The site on this histidine kinase, from a bacterium of the Terrabacteria group, is rich in tryptophan and phenylalanine, with charged residues nearby. An antibody Fv must cover these bulky rings without leaving polar groups buried and unpaired.

Target: MSLFMYDMDELRSQVQEAFGDTEHYLVVVKHNNWQSDIIKLFINSLYYATDSSRQFIVYFSPKGIYEKELGTPLKSDFVLMPWHEIEELSLKPWWAHKVIRFLHLGKNMGYEVNFWGRVNKDNKANLANLVANNWRRDL

Starting Fv: VH: EVQLVQSGAEVKKPGASVKVSCKASGYDSGDNYIYWVRQAPGQGLEWIGEINLDDGDTNFNEKFKSRATLTVDTSTSTAYLELSSLRSEDTAVYYCARGHGMAYWGQGTLVTVSS VL: DIQMTQSPSSLSASVGDRVTITCKASQNIEIFLAWFQQKPGKAPKGLIRSASVLDSGVPSRFSGSGSGTDFTLTISSLQPEDFATYYCQQGGSDVKTFGQGTKVEIK

The two are predicted to dock like this:
Amino acid sequence: MSLFMYDMDELRSQVQEAFGDTEHYLVVVKHNNWQSDIIKLFINSLYYATDSSRQFIVYFSPKGIYEKELGTPLKSDFVLMPWHEIEELSLKPWWAHKVIRFLHLGKNMGYEVNFWGRVNKDNKANLANLVANNWRRDL
Amino acid sequence: EVQLVQSGAEVKKPGASVKVSCKASGYDSGDNYIYWVRQAPGQGLEWIGEINLDDGDTNFNEKFKSRATLTVDTSTSTAYLELSSLRSEDTAVYYCARGHGMAYWGQGTLVTVSS
Amino acid sequence: DIQMTQSPSSLSASVGDRVTITCKASQNIEIFLAWFQQKPGKAPKGLIRSASVLDSGVPSRFSGSGSGTDFTLTISSLQPEDFATYYCQQGGSDVKTFGQGTKVEIK
Repeated sequence: MSLFMYDMDELRSQVQEAFGDTEHYLVVVKHNNWQSDIIKLFINSLYYATDSSRQFIVYFSPKGIYEKELGTPLKSDFVLMPWHEIEELSLKPWWAHKVIRFLHLGKNMGYEVNFWGRVNKDNKANLANLVANNWRRDL
Repeated sequence: EVQLVQSGAEVKKPGASVKVSCKASGYDSGDNYIYWVRQAPGQGLEWIGEINLDDGDTNFNEKFKSRATLTVDTSTSTAYLELSSLRSEDTAVYYCARGHGMAYWGQGTLVTVSS
Repeated sequence: DIQMTQSPSSLSASVGDRVTITCKASQNIEIFLAWFQQKPGKAPKGLIRSASVLDSGVPSRFSGSGSGTDFTLTISSLQPEDFATYYCQQGGSDVKTFGQGTKVEIK
């Protein structure tokens, strides 16, 4: 368990300050090469145990997906991936998880969405909002 | 270590209900769901459903959805499967499982439904 | 529901043989497939996740391969303790279906 990286209030405040909205973000484990990263993870089971710091706050907007790495000590702004750079976005089950799969500039990407633990408490409701609003892609 | 300890065997009559418990202990970084699976004598494995230990959210096999209830007691990390309106074909060993891809399994609970 | 079909339903082999079990999904499940071993009277035990990744403590003679709809579990040199029934399971849909099982018997 993350000991003290983020209180939910601090996480929500961060999103509220940046976007004025806390109903369209997710906390995810980001996979920059989905199938290759998953194979590497399970070949090295210690990867899950070491908390590899691959967690991101991702915010879905009409312009695209903004993301920022969770728990980094460096101040960083959210980085935008505009919708025109994103193709084939879909939501897929993976046992009890969900994975948002997409191509970003041709690269296979995956957002692993989890529904347990402190930082993931908004994921269930927010994912439902995003699915209902077509990821805010056409707004 | 991840451990799952299930309640003891049950004998029930048709039309009754049964409630099987599964106490989870140990750390698993993969997920925090309990999966429920059954196995009738001499048969294969059949997924019943799953429940989130944190908030009690559930998914079900449609075959069981009308008769199965999954609950959780978060204070004791114990999940429960209740199956109602029992029939003889519900005779099976009922397993709980945990971990990504259902890596860890309980010892099983035999439920026998007979007149 | 995604149907999972295993082949063969049973087989007999000698210690040291290479054993291959296949599992076919009725729809594309990418790599969201797991393999389990079950010995008589025991709970199933995880062997392989994500089609090819060995679970902790599983001997290296076990391997898995495949993606999409066609998957294979291989035991490179069968040992006496490998006498068991093997199941595949897909986790790429809301209903996590198992194959019907493959019983491996030692000659």

The prefixes H: and L: mark the heavy and light chains, each numbered sequentially, and unprefixed residues belong to the target. All structures and binding changes are computational predictions, not observations. Each round modifies the best design so far, called the reference.

## Round 1

L:Ser50 to Val, in CDR-L2, accompanies L:Gly91 to Pro, in CDR-L3. The serine rests against Phe42, and the glycine shares a backbone hydrogen bond with Trp95. Following these changes, the complex is predicted to be far less stable. No reliable pose emerges. Crowding beside Trp95 is plausible, though either change could be responsible.

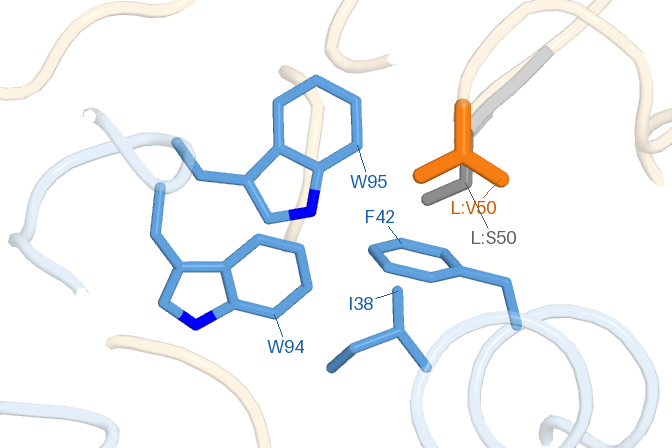
L:Ser50 to Val near Ile38, Phe42, Trp94 and Trp95, with the old side chain gray, the new one orange and the target blue. Each close-up shows one of several predicted models, with close polar atoms joined by dashes; only those that persist from model to model count as bonds in the text.

## Round 2

The same contacts with Phe42 and Trp95 are tested by L:Ser50 to Met and L:Gly91 to Leu. The modelled complex is likely much looser than with the reference. Its geometry is uncertain, but the close backbone approach to Trp95 may leave no room for a side chain.

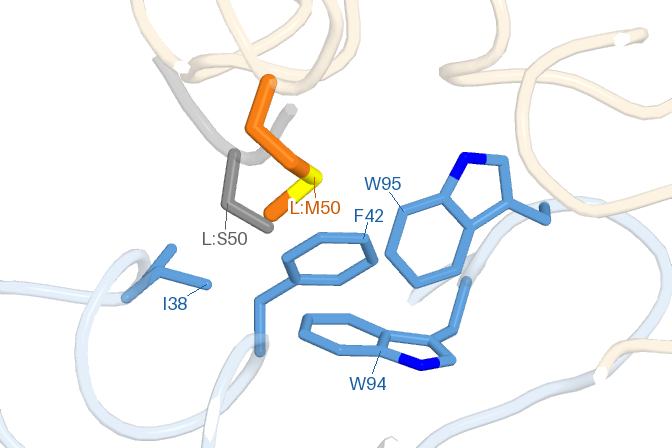
L:Ser50 to Met near Ile38, Phe42, Trp94 and Trp95.

## Round 3

H:Gly101 to Asp and L:Gly92 to Val replace CDR-H3 and CDR-L3 glycines that graze Trp95 and Pro93, respectively. What this variant does to predicted binding is reduce it sharply. Without a dependable pose, the two effects cannot be separated.

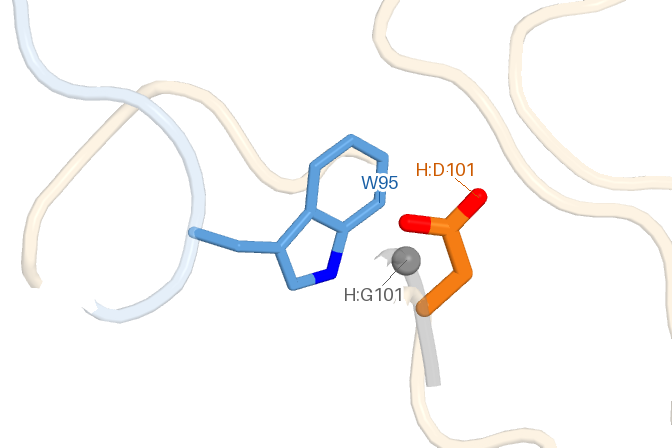
H:Gly101 to Asp beside Trp95.

## Round 4

H:Asn52 to Trp alters a CDR-H2 residue hydrogen-bonded to the Phe115 backbone. L:Val53 to Trp alters a CDR-L2 residue lying against helical Ile39, Phe42 and Ile43. Following these changes, predicted binding is greatly reduced. The Fv cannot be placed with confidence, perhaps because one or both indoles are too bulky.

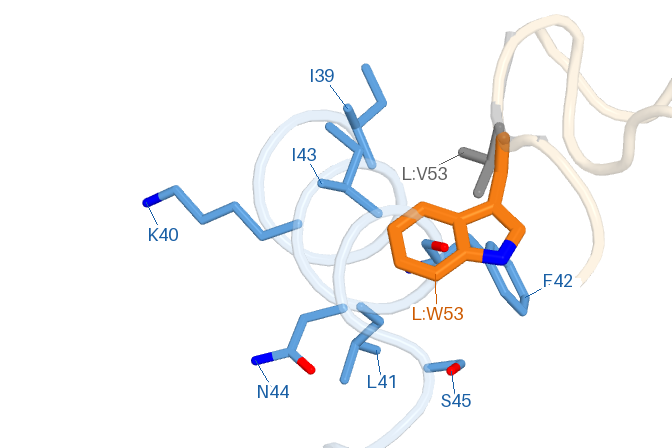
L:Val53 to Trp, overlaid on the reference pose, near Ile39, Phe42 and Ile43.

## Round 5

H:Ser29 to Phe affects a CDR-H1 residue with no persistent target contact, while L:Ser93 to Tyr affects a CDR-L3 residue brushing Pro93. With both, the computed complex is far less stable. No trustworthy pose results, and the sparse original contacts do not explain why.

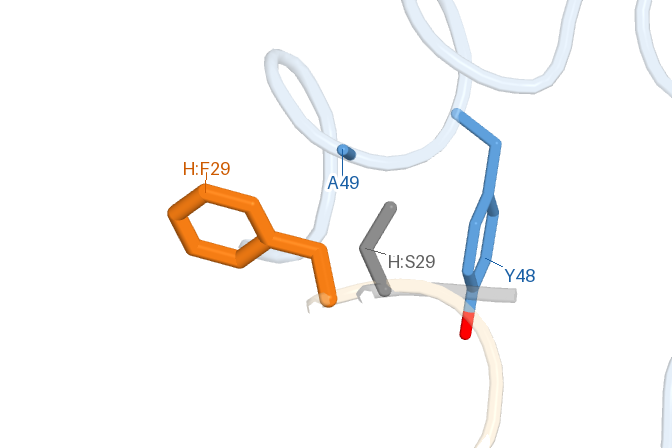
H:Ser29 to Phe near Tyr48 and Ala49.

## Round 6

H:Asp31 to Ser shortens a CDR-H1 side chain lying against Trp116. The resulting complex is predicted to be looser than with the reference. Serine still meets Trp116, but H:His100, L:Arg49 and L:Ser50 lose contact with Phe42, suggesting that the aspartate helps seat the whole Fv.

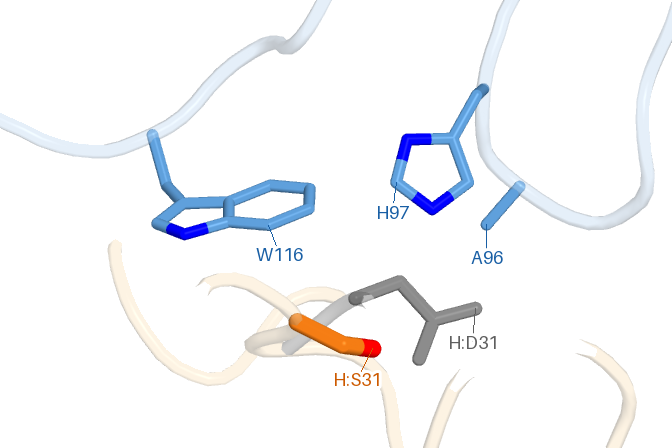
H:Asp31 to Ser near Ala96, His97 and Trp116.

## Round 7

H:Asn52 to Val, made alone, replaces the amide bonded to the Phe115 backbone. What this does to predicted binding is essentially nothing. Valine leans on Trp116 and H:Tyr33 reaches His97, so new packing may offset the lost hydrogen bond. The reference stands.

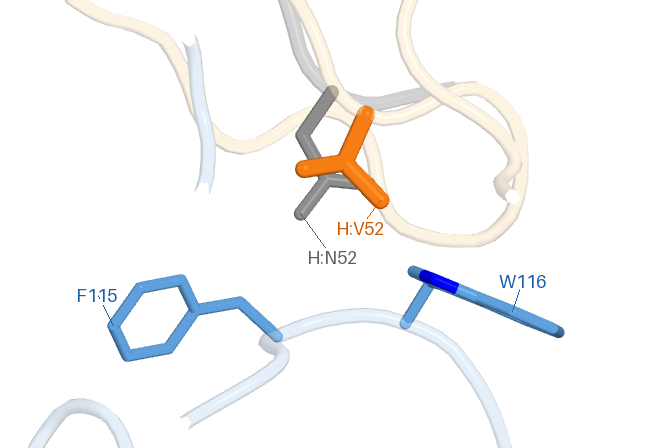
H:Asn52 to Val beside Phe115 and Trp116.

## Round 8

H:Gly101 to Glu adds a side chain where CDR-H3 only skims Trp95. Following this change, predicted binding is enhanced, and the variant becomes the reference. Glutamate lies against Trp95 and hydrogen-bonds to it, a pairing that suits an indole's flat face and polar NH. This apparently outweighs H:Tyr35 losing its Trp95 contact and its bond to the Ala96 backbone.

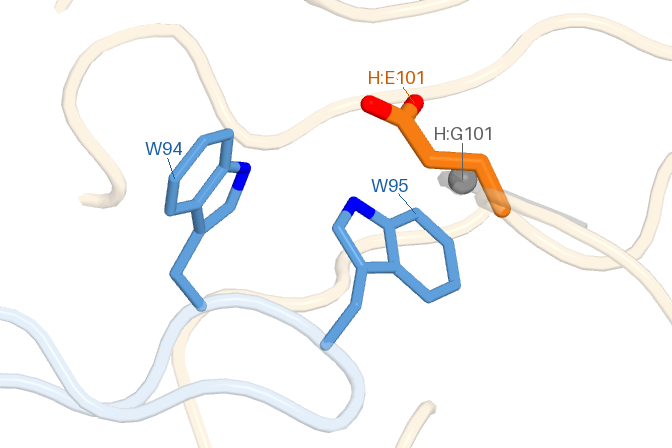
H:Gly101 to Glu beside Trp94 and Trp95.

## Round 9

H:Tyr35 to Arg, in CDR-H1, joins L:Gly92 to Thr. The old residues now make only glancing contact with Ala96 and Pro93, respectively. Following these changes, the complex is predicted to be far less stable. Arginine merely brushes Trp95 and Ala96, and threonine brushes Pro93. An unpaired charge or a constrained light-chain loop could be the cost.

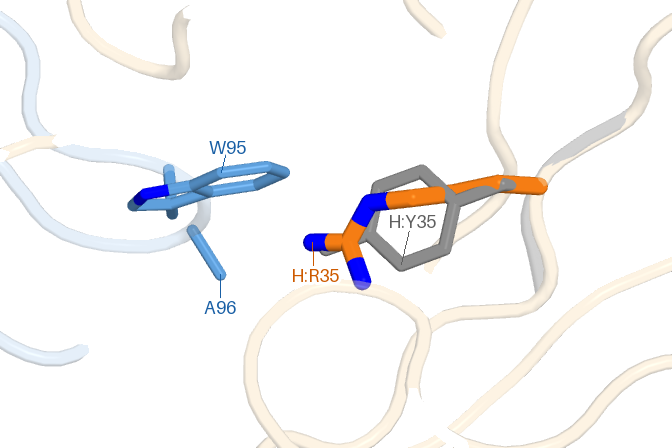
H:Tyr35 to Arg near Trp95 and Ala96.

## Round 10

H:Asn32 to Gln lengthens a CDR-H1 amide resting on Trp116. The modelled complex is likely no different in stability from the reference, which is retained. Glutamine keeps the contact, so either length seems to fit.

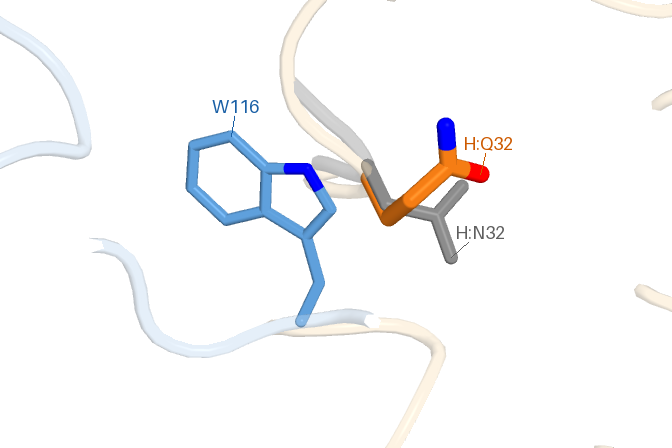
H:Asn32 to Gln beside Trp116.

## Round 11

L:Gly92 to Asp places a charge at the position skirting Pro93. The variant's effect on predicted binding is to reduce it. This happens despite a new salt bridge to Lys92. Since valine and threonine also appear in poorer variants, the loop may need glycine's conformational freedom.

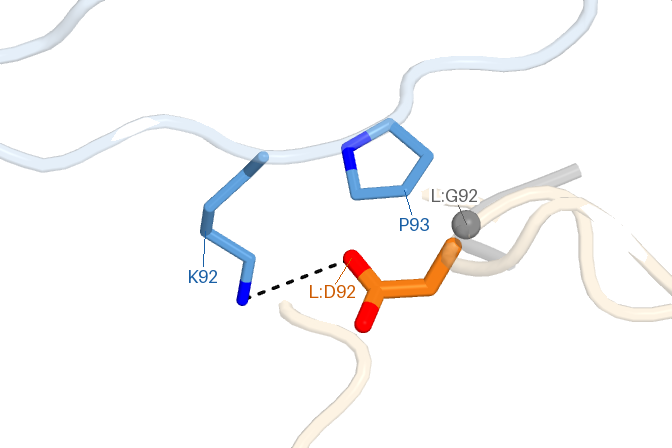
L:Gly92 to Asp near Lys92 and Pro93.

## Round 12

H:Glu50 to Phe replaces a CDR-H2 residue lacking steady target contact, and L:Lys96 to Leu replaces a CDR-L3 residue lying along Trp95. Following these changes, predicted binding is enhanced, and both are carried forward. Phenylalanine meets Ala96, leucine keeps the Trp95 contact, and H:Asp31 leaves Trp116 to hydrogen-bond with His97. Nonpolar groups probably suit this target loop better than charges that are costly to bury, though neither change is tested alone.

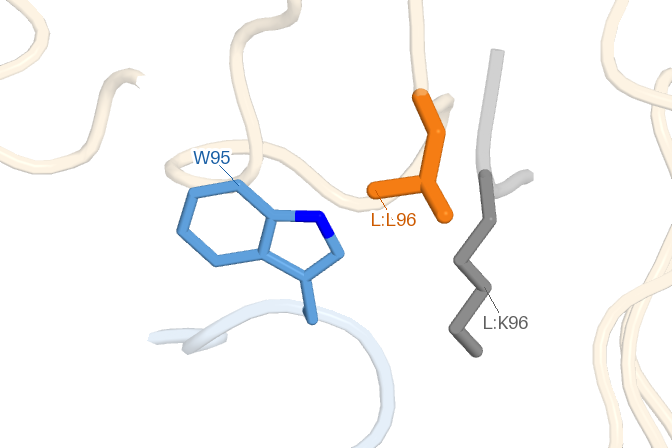
L:Lys96 to Leu beside Trp95.

## Round 13

H:Asp54 to Met alters a CDR-H2 contact with Trp116, and L:Gly91 to Ile revisits the backbone partner of Trp95. With these changes, the computed complex is far less stable. No credible pose is found. As with proline and leucine, crowding at L:Gly91 is a reasonable suspicion, but the methionine may contribute.

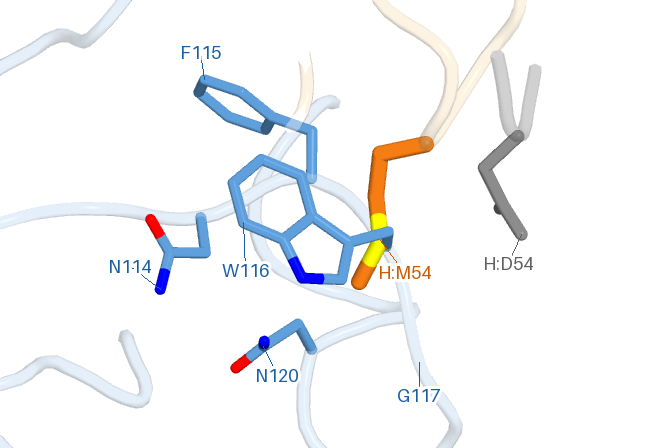
H:Asp54 to Met, overlaid on the reference pose, near Phe115, Trp116 and Gly117.

## Round 14

H:Tyr33 to Trp enlarges a CDR-H1 ring touching Ala96, His97 and Trp116. L:Ile31 to Val trims a CDR-L1 contact with Gln35. The complex bearing both is predicted to be looser than with the reference. Tryptophan misses Trp116, valine loses Gln35, and H:Asn52 releases Phe115. A new hydrogen bond from H:His100 to Glu112 apparently cannot offset the poorer fit.

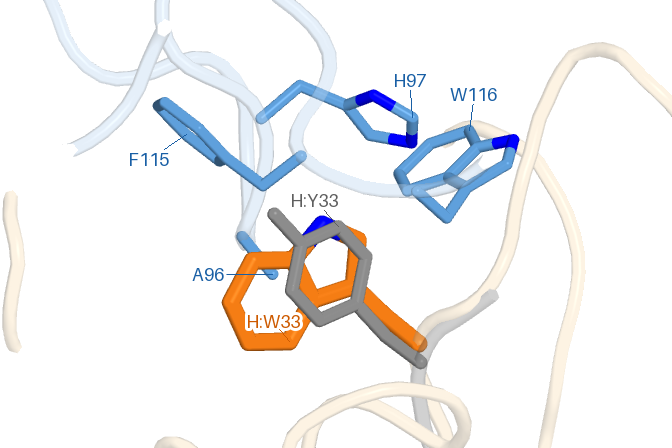
H:Tyr33 to Trp near Ala96, His97, Phe115 and Trp116.

## Round 15

L:Ala34 to Pro changes a CDR-L1 residue against Trp95, and L:Ser93 to Asp changes one grazing Pro93. What this variant does to predicted binding is improve it, so both changes are kept. Both contacts persist, while L:Phe32 gains Gln35 and H:Glu101 loses a hydrogen bond to Trp94. Proline's ring may fit the indole well, but the aspartate could share the credit.

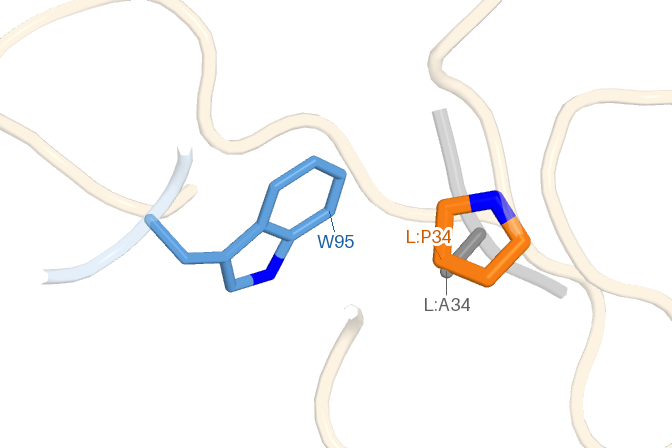
L:Ala34 to Pro beside Trp95.

## What the target favors

The best design combines H:Phe50, H:Glu101, L:Pro34, L:Asp93 and L:Leu96. It is predicted to bind far better than the starting Fv, with a confidently modelled interface.

Final Fv: VH: EVQLVQSGAEVKKPGASVKVSCKASGYDSGDNYIYWVRQAPGQGLEWIGFINLDDGDTNFNEKFKSRATLTVDTSTSTAYLELSSLRSEDTAVYYCARGHEMAYWGQGTLVTVSS VL: DIQMTQSPSSLSASVGDRVTITCKASQNIEIFLPWFQQKPGKAPKGLIRSASVLDSGVPSRFSGSGSGTDFTLTISSLQPEDFATYYCQQGGDDVLTFGQGTKVEIK

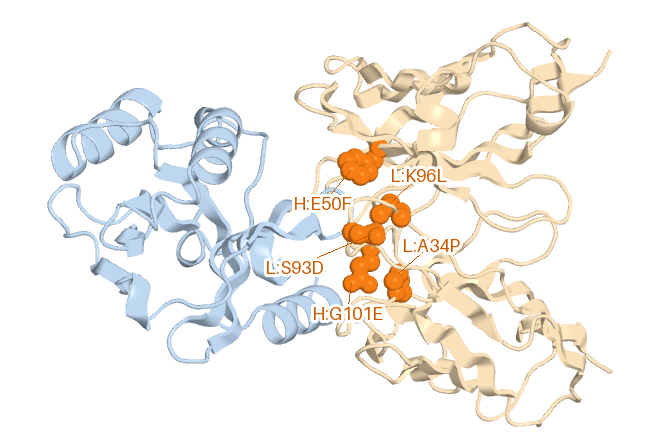
The final complex, with the target pale blue, the binder pale orange and side chains differing from the start as orange spheres.

The predictions favor enclosing Trp95 and Ala96 with nonpolar or aromatic side chains (L:Pro34, L:Leu96, H:Tyr35, H:Phe50), supported by the long H:Glu101 and by hydrogen bonds from L:Gln89 and the L:Gly91 backbone. H:His100 and the compact L:Ser50 and L:Val53 cover Phe42, while H:Tyr33 spans Ala96, His97 and Trp116. Acidic residues suit His97 (H:Asp31), Lys124 (H:Asp55, H:Asp57) and Arg101 (L:Glu30). H:Asn32 tolerates glutamine, and H:Asn52 tolerates valine.

The predictions disfavor replacing H:Asp31 with serine, or giving L:Gly92 a side chain even to gain a salt bridge. Evidence from paired changes also argues, less firmly, against any side chain at L:Gly91, arginine at H:Tyr35, and bulkier residues at H:Ser29, H:Tyr33, H:Asn52, L:Ser50 and L:Val53.